Sequence variants of a nanobody against Holliday junction resolvase

The starting design is a 120-residue nanobody that sits against Holliday junction resolvase from Eubacteriales with all three of its binding loops engaged. The structures are computed, and every statement about binding is a prediction drawn from a modelled interface, not a measurement.

Target sequence: MSNKSNGTDFEKEFAQKLSDHGFWVHRMQDNQNGQPFDVIAARDGETLVFDCKDCRSGSFYLRRIEENQKNAMKLWMECGNSEGIFVVRFPDGEAFLMGISDLEEAWSNGIRHIDRGHAKYYGAPLGAWLERIEQL

Starting nanobody: QLQLVESGGGLVQPGGSLRLSCAASGFTILFHMIAWVRQPHGKGLEYIATIYTLFFKIYYSDSVKGRFTISRDNAKNTLYLQMNSLKPEDTAMYYCARLRRRRSDDISYKGQGTQVTVSS

Modelled complex:
Amino acid sequence: MSNKSNGTDFEKEFAQKLSDHGFWVHRMQDNQNGQPFDVIAARDGETLVFDCKDCRSGSFYLRRIEENQKNAMKLWMECGNSEGIFVVRFPDGEAFLMGISDLEEAWSNGIRHIDRGHAKYYGAPLGAWLERIEQL
Amino acid sequence: QLQLVESGGGLVQPGGSLRLSCAASGFTILFHMIAWVRQPHGKGLEYIATIYTLFFKIYYSDSVKGRFTISRDNAKNTLYLQMNSLKPEDTAMYYCARLRRRRSDDISYKGQGTQVTVSS
């Protein structure tokens, strides 16, 4: 099984963290048409889908969200599921969660790339989120 | 089957308080975006308080900030709206709604509502 860049390593680390916090977790494999998200996880009768972005530049450029990914996450939500989640890791190793609706709001406000300040404003730190989810 | 059931409405004098409840069944409120919306008679919907429970974030409209408080009880799968310092302009049918997005036009489920009337 081939691995992709450092992004694949981040996916494995993230999936492991979810598993350590009581989620059933599966990492999706690539296919010819790409994949809509990297990790599917389930807990408490709910299913969450995540896309992982390891941002070495310090910014996550919103134009890099592919149209097929947007369409797949829209359909996922229309089927009654919670929105798709982007997990963005910055160069210092800190990661943040942001929903696709948070990224859409940022875009409507004129933002074209997400830096740490945006991630803190629009989303939630991964560590704090995991701690709060664990208490449930 | 998904359900949202609002309760706690009634007649109250200006300056009074009410607490609305929204009992959810068929899904867990923890992972969804839930809002209180209101509709004054003959007017459109106003989104007044939203809880994005996944990220533990709460948003209020300017019309209710400082007067209304949204909260939840995860064990009862129930959302609450504490309404203080009520004004006649708060008179409306109040709904609990599950949203797909934070934007006001994206309700996926809405309850049947509970009437709040603020009158002297």

Residues are numbered sequentially along each chain, not by an antibody scheme. In the binder's first loop, T28 and H32 hydrogen-bond to target E46, while F31 lies against target E46, L48 and I133. The second loop presents the hydrophobic run L54, F55 and F56, followed by K57, which bonds to the target backbone. Arginines in the third loop add hydrogen bonds and salt bridges. Each step mutates the parent sequence, meaning the best binder so far, and is compared with it.

The first step, F55I/K57V, weakens predicted binding. In the parent sequence, F55 covers target L97, M98, G99 and A124, and K57 bonds to the backbone of target Y121, Y122 and G123. Valine's side chain cannot donate such bonds, but the variant has no reliable placement on the target, and the two mutations cannot be judged separately.

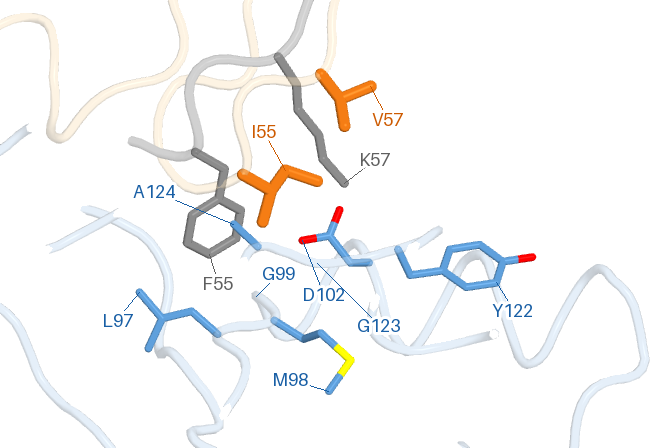
F55I/K57V near target L97, M98, Y122 and G123, with old side chains gray, new ones orange and target residues blue. These views use one predicted model apiece and draw its polar contacts as dashes; the text counts only contacts that most of the models share.

With F31I, computed binding goes down. Isoleucine is still hydrophobic, so the flat, larger ring may simply fit better against target E46, L48 and I133. That remains an inference, since the variant's position is uncertain.

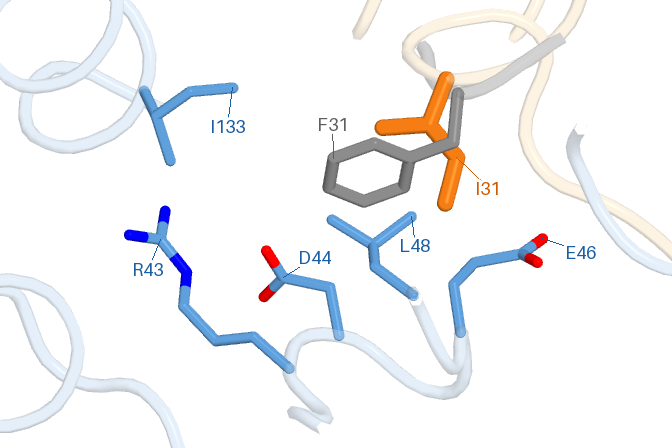
F31I, overlaid on the parent pose, beside target E46, L48 and I133.

F27L/R98K scores level with the parent sequence, which is retained. Binder position 27 only grazes target E46 with either side chain. Lysine at 98 keeps arginine's hydrogen bond to the backbone of target G80, suggesting that either long, basic donor serves.

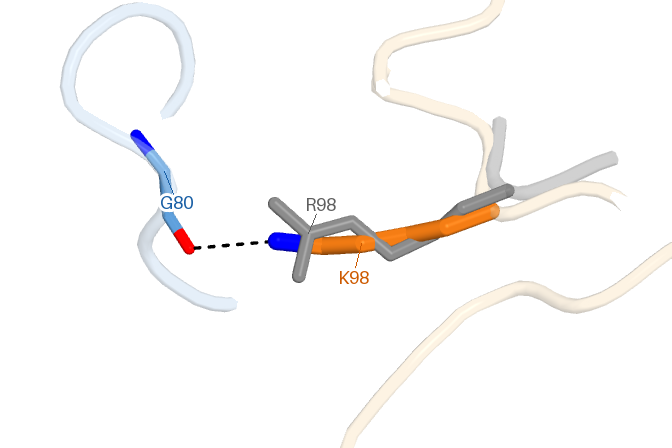
R98K beside target G80.

The F31K/F55T variant is predicted to bind far more weakly. It removes two aromatic rings and puts a charge where F31 meets target L48 and I133. Burying lysine among such residues is usually costly, although no dependable pose shows where either new side chain goes.

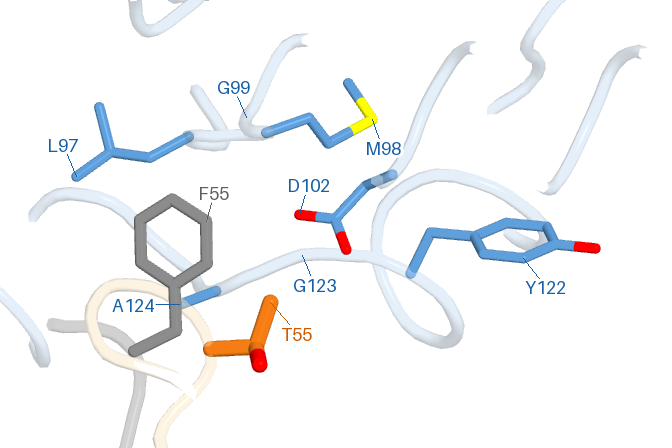
F55T, overlaid on the parent pose, near target L97, M98, G99 and A124.

Under F31M/R98L, the modelled interface deteriorates. Flexible methionine may be a poor substitute for the ring, and leucine's side chain cannot bond to target G80. Either could contribute, and the complex is too uncertain to supply new contacts.

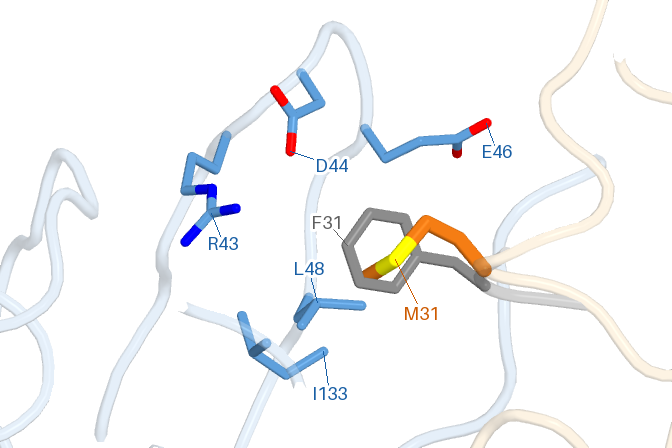
F31M, overlaid on the parent pose, near target E46, L48 and I133.

F55T alone strengthens predicted binding and gives the new parent sequence. Threonine trades the ring's contacts with target L97, M98, G99 and A124 for target D102, Y122 and G123, a more polar setting that plausibly suits a small hydroxyl-bearing residue. Binder L30 also gains target R132 and binder F31 gains target F23, while binder Y52 loses its hydrogen bond to target E83. This result implicates F31K in the earlier F31K/F55T decline.

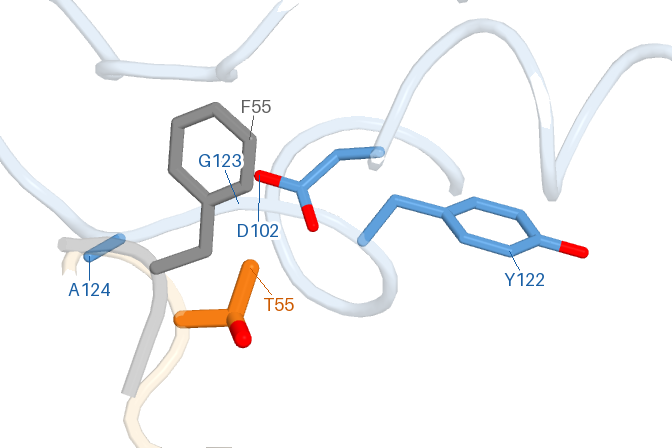
F55T near target D102, Y122, G123 and A124, with the earlier binder overlaid on the new pose.

H32G/R100L sends computed binding sharply down. Glycine gives up histidine's hydrogen bond to target E46 and most of its contact with target S82, and the backbone of binder T28 releases E46 too. Position 100 is peripheral before and after, so the first loop seems the likelier cause, though it is not tested alone. A salt bridge gained between binder R101 and target E104 does not compensate.

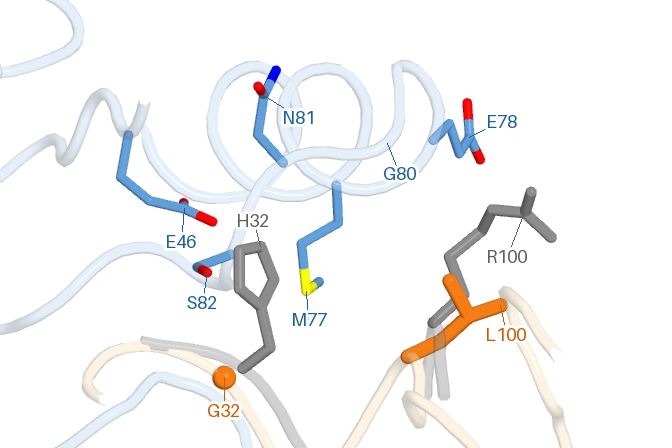
H32G/R100L with target E46, M77, E78 and S82.

For F31H/R102L, predicted binding is much weaker. The parent's F31 now nestles among target F23, E46, L48, W129 and I133, a largely nonpolar site that may disfavor histidine. Leucine also cannot replace the salt bridges from binder R102 to target D102 and E105. Without a trustworthy pose, both explanations remain open.

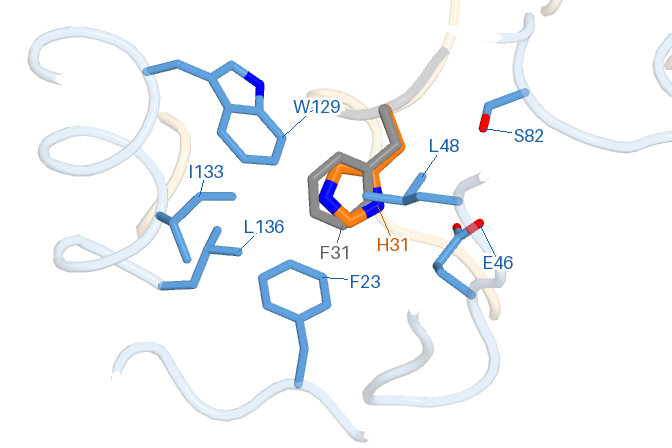
F31H, overlaid on the parent pose, among target F23, L48, W129 and I133.

F56G/R101G leaves computed binding essentially unchanged and is not kept. Binder position 56 loses contact with target A124 and R132, and position 101 loses its salt bridge, at this point with target E78. The backbone of binder L54 gains a bond to target R132. Both side chains appear dispensable, unless that bond offsets their removal.

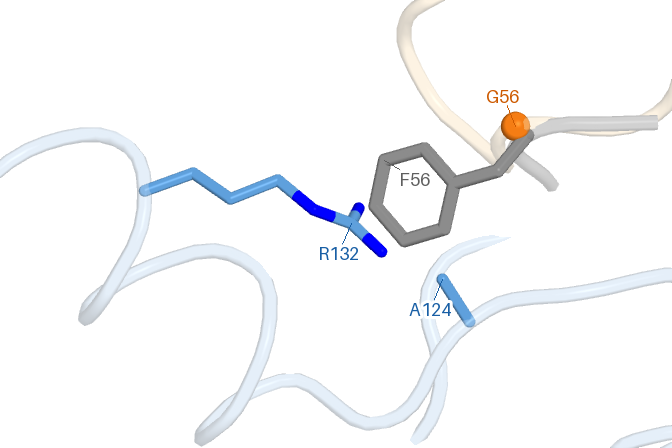
F56G beside target A124 and R132.

F31T/F56D scores far below the parent sequence. Threonine is probably too small and polar for the site F31 fills, while aspartate introduces a charge where a ring rests on target A124 and R132. The variant cannot be placed reliably, and each mutation's share is unknown.

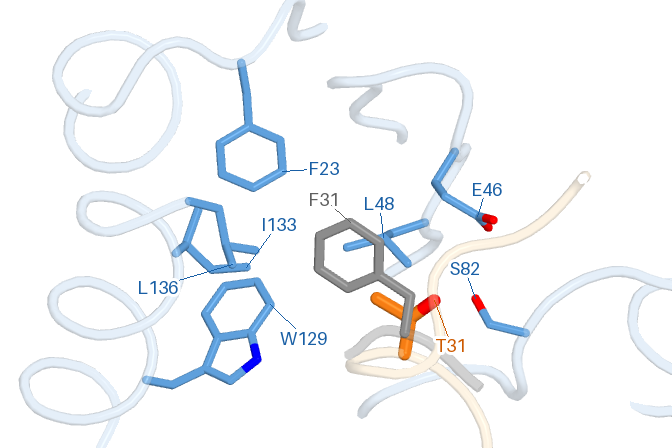
F31T among target F23, L48, W129 and I133.

After T28N/F56I, the nanobody is predicted to bind more weakly. N28 keeps the backbone bond to target E46 but no longer reaches target L136, and I56 retains target R132 but not A124. Binder F31 also parts from target F23. Thinner packing may outweigh the backbone bond that binder L54 gains to target R132.

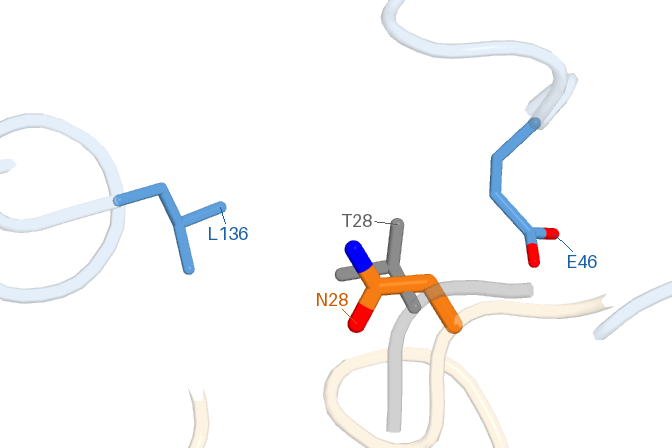
T28N beside target E46 and L136.

R101Q makes no appreciable difference to predicted binding, and the parent sequence stands. The salt bridge to target E78 gives way to glancing contacts with target K74, M77 and E78. That charge pair seems to contribute little, as is common where water can compete.

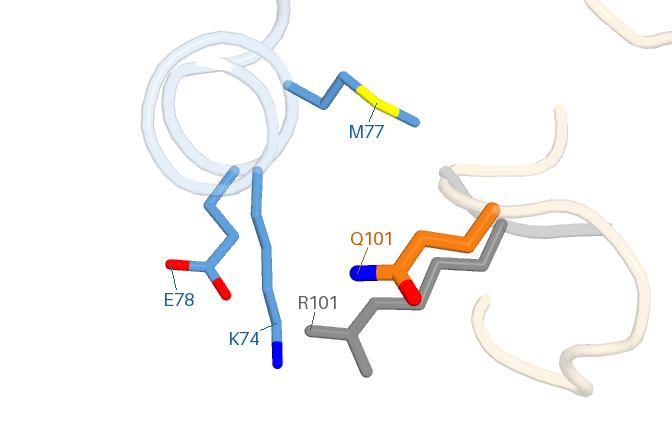
R101Q near target K74, M77 and E78.

The modelled interface improves with T28W/F56G, and both mutations are carried forward. W28 preserves the backbone bond to target E46, lies against target D44 and L136, and adds a hydrogen bond to D44. G56 has no lasting contact, and binder F31 loses target W129. Tryptophan's broad surface and ring NH offer a plausible explanation, but its effect is not separated from glycine's.

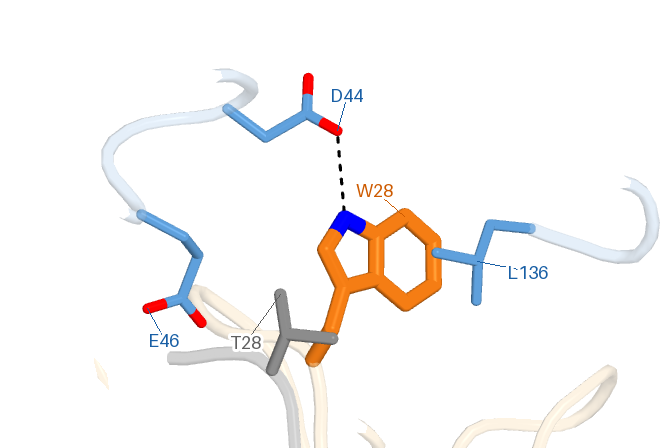
T28W beside target D44, E46 and L136.

T53S/L54H is predicted to bind more tightly and becomes the parent sequence. S53 hydrogen-bonds to target E83, whereas threonine had no stable partner. H54 keeps leucine's contacts with target I85 and W129, exchanges target L97 and M98 for L48, and bonds to target S82 and W129 and, through its backbone, R132. Binder F31 adds a backbone bond to target S82, and binder T55 reaches target A124. Together the mutations appear to satisfy polar groups while preserving packing.

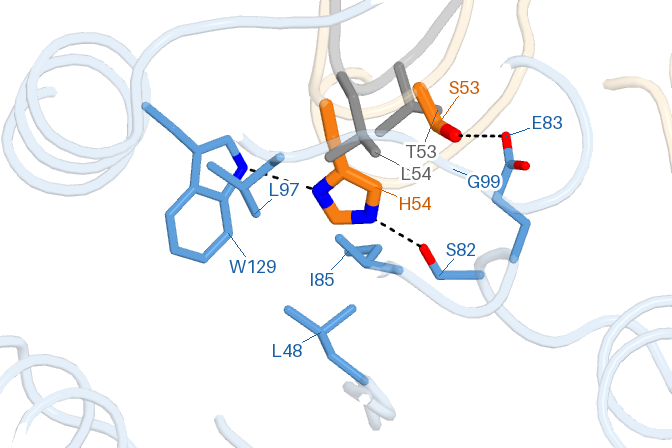
T53S/L54H among target L48, S82, E83, I85 and W129.

Computed binding goes up with M33S/D105L, and the pair is adopted. M33 only brushes target E83, and neither D105 nor the two new residues engage the target steadily. Binder K57 gains a bond to the backbone of target K120, but contacts at the mutated sites do not explain the result.

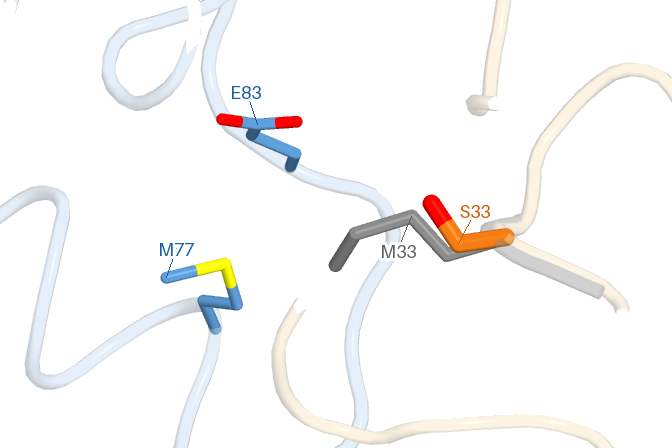
M33S near target M77 and E83.

Y52S/H54L scores below the parent sequence and is set aside. Leucine recovers target L97 and M98 but forfeits the hydrogen bonds to target S82 and W129, while serine drops tyrosine's faint contacts with target D102 and E105. Binder F31 and T55 lose their backbone bonds, although binder L30 and F31 pick up target L136. The pattern fits a preference for histidine at 54, though Y52S may contribute.

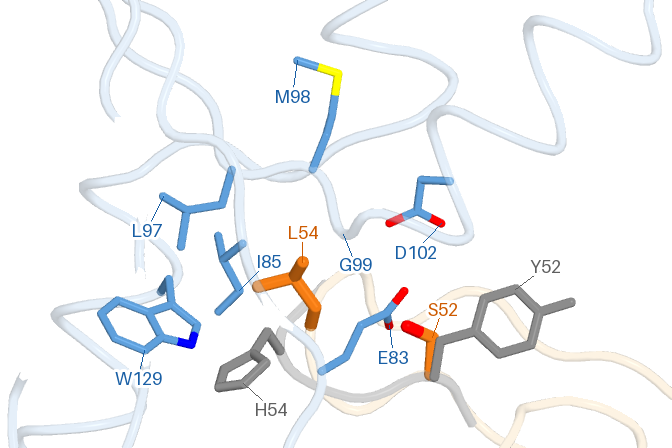
Y52S/H54L near target E83, I85, L97, M98 and W129.

The best design overall carries T28W/M33S/T53S/L54H/F55T/F56G/D105L. Its predicted binding is far stronger than that of the starting design, and its interface is modelled with confidence.

Final nanobody: QLQLVESGGGLVQPGGSLRLSCAASGFWILFHSIAWVRQPHGKGLEYIATIYSHTGKIYYSDSVKGRFTISRDNAKNTLYLQMNSLKPEDTAMYYCARLRRRRSLDISYKGQGTQVTVSS

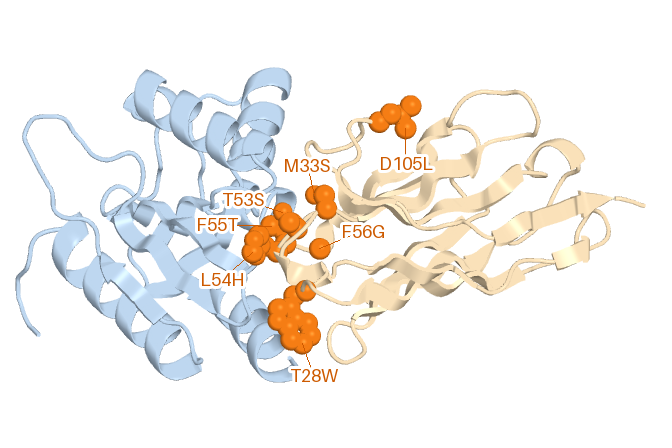
The final complex, with the target pale blue, the binder pale orange and side chains that differ from the start as orange spheres.

Against this target, the predictions favor a nonpolar anchor surrounded by hydrogen bonds. Binder F31 supplies the anchor among target F23, L48 and I133, with L30 packing alongside, and every variant that replaces its ring scores lower. Nearby, the favored designs have a broad, hydrogen-bonding aromatic at binder position 28 for target D44 and L136, and histidine at 32 for target E46. In the second loop they have serine at 53, a histidine at 54 that both packs and bonds, threonine in place of phenylalanine at 55, and lysine at 57 to reach the target backbone. The third loop retains a basic donor at 98 and an arginine at 102, which ends up paired with target E83 and D102.

Binder positions 27, 56 and 101 appear more tolerant. The predictions argue against smaller, polar or charged residues at 31, and against trading the polar side chains at 32, 54, 57, 98 and 102 for ones that cannot hydrogen-bond. These preferences are firmest for F31 and T55, where single mutations support them, while the others rest on paired changes.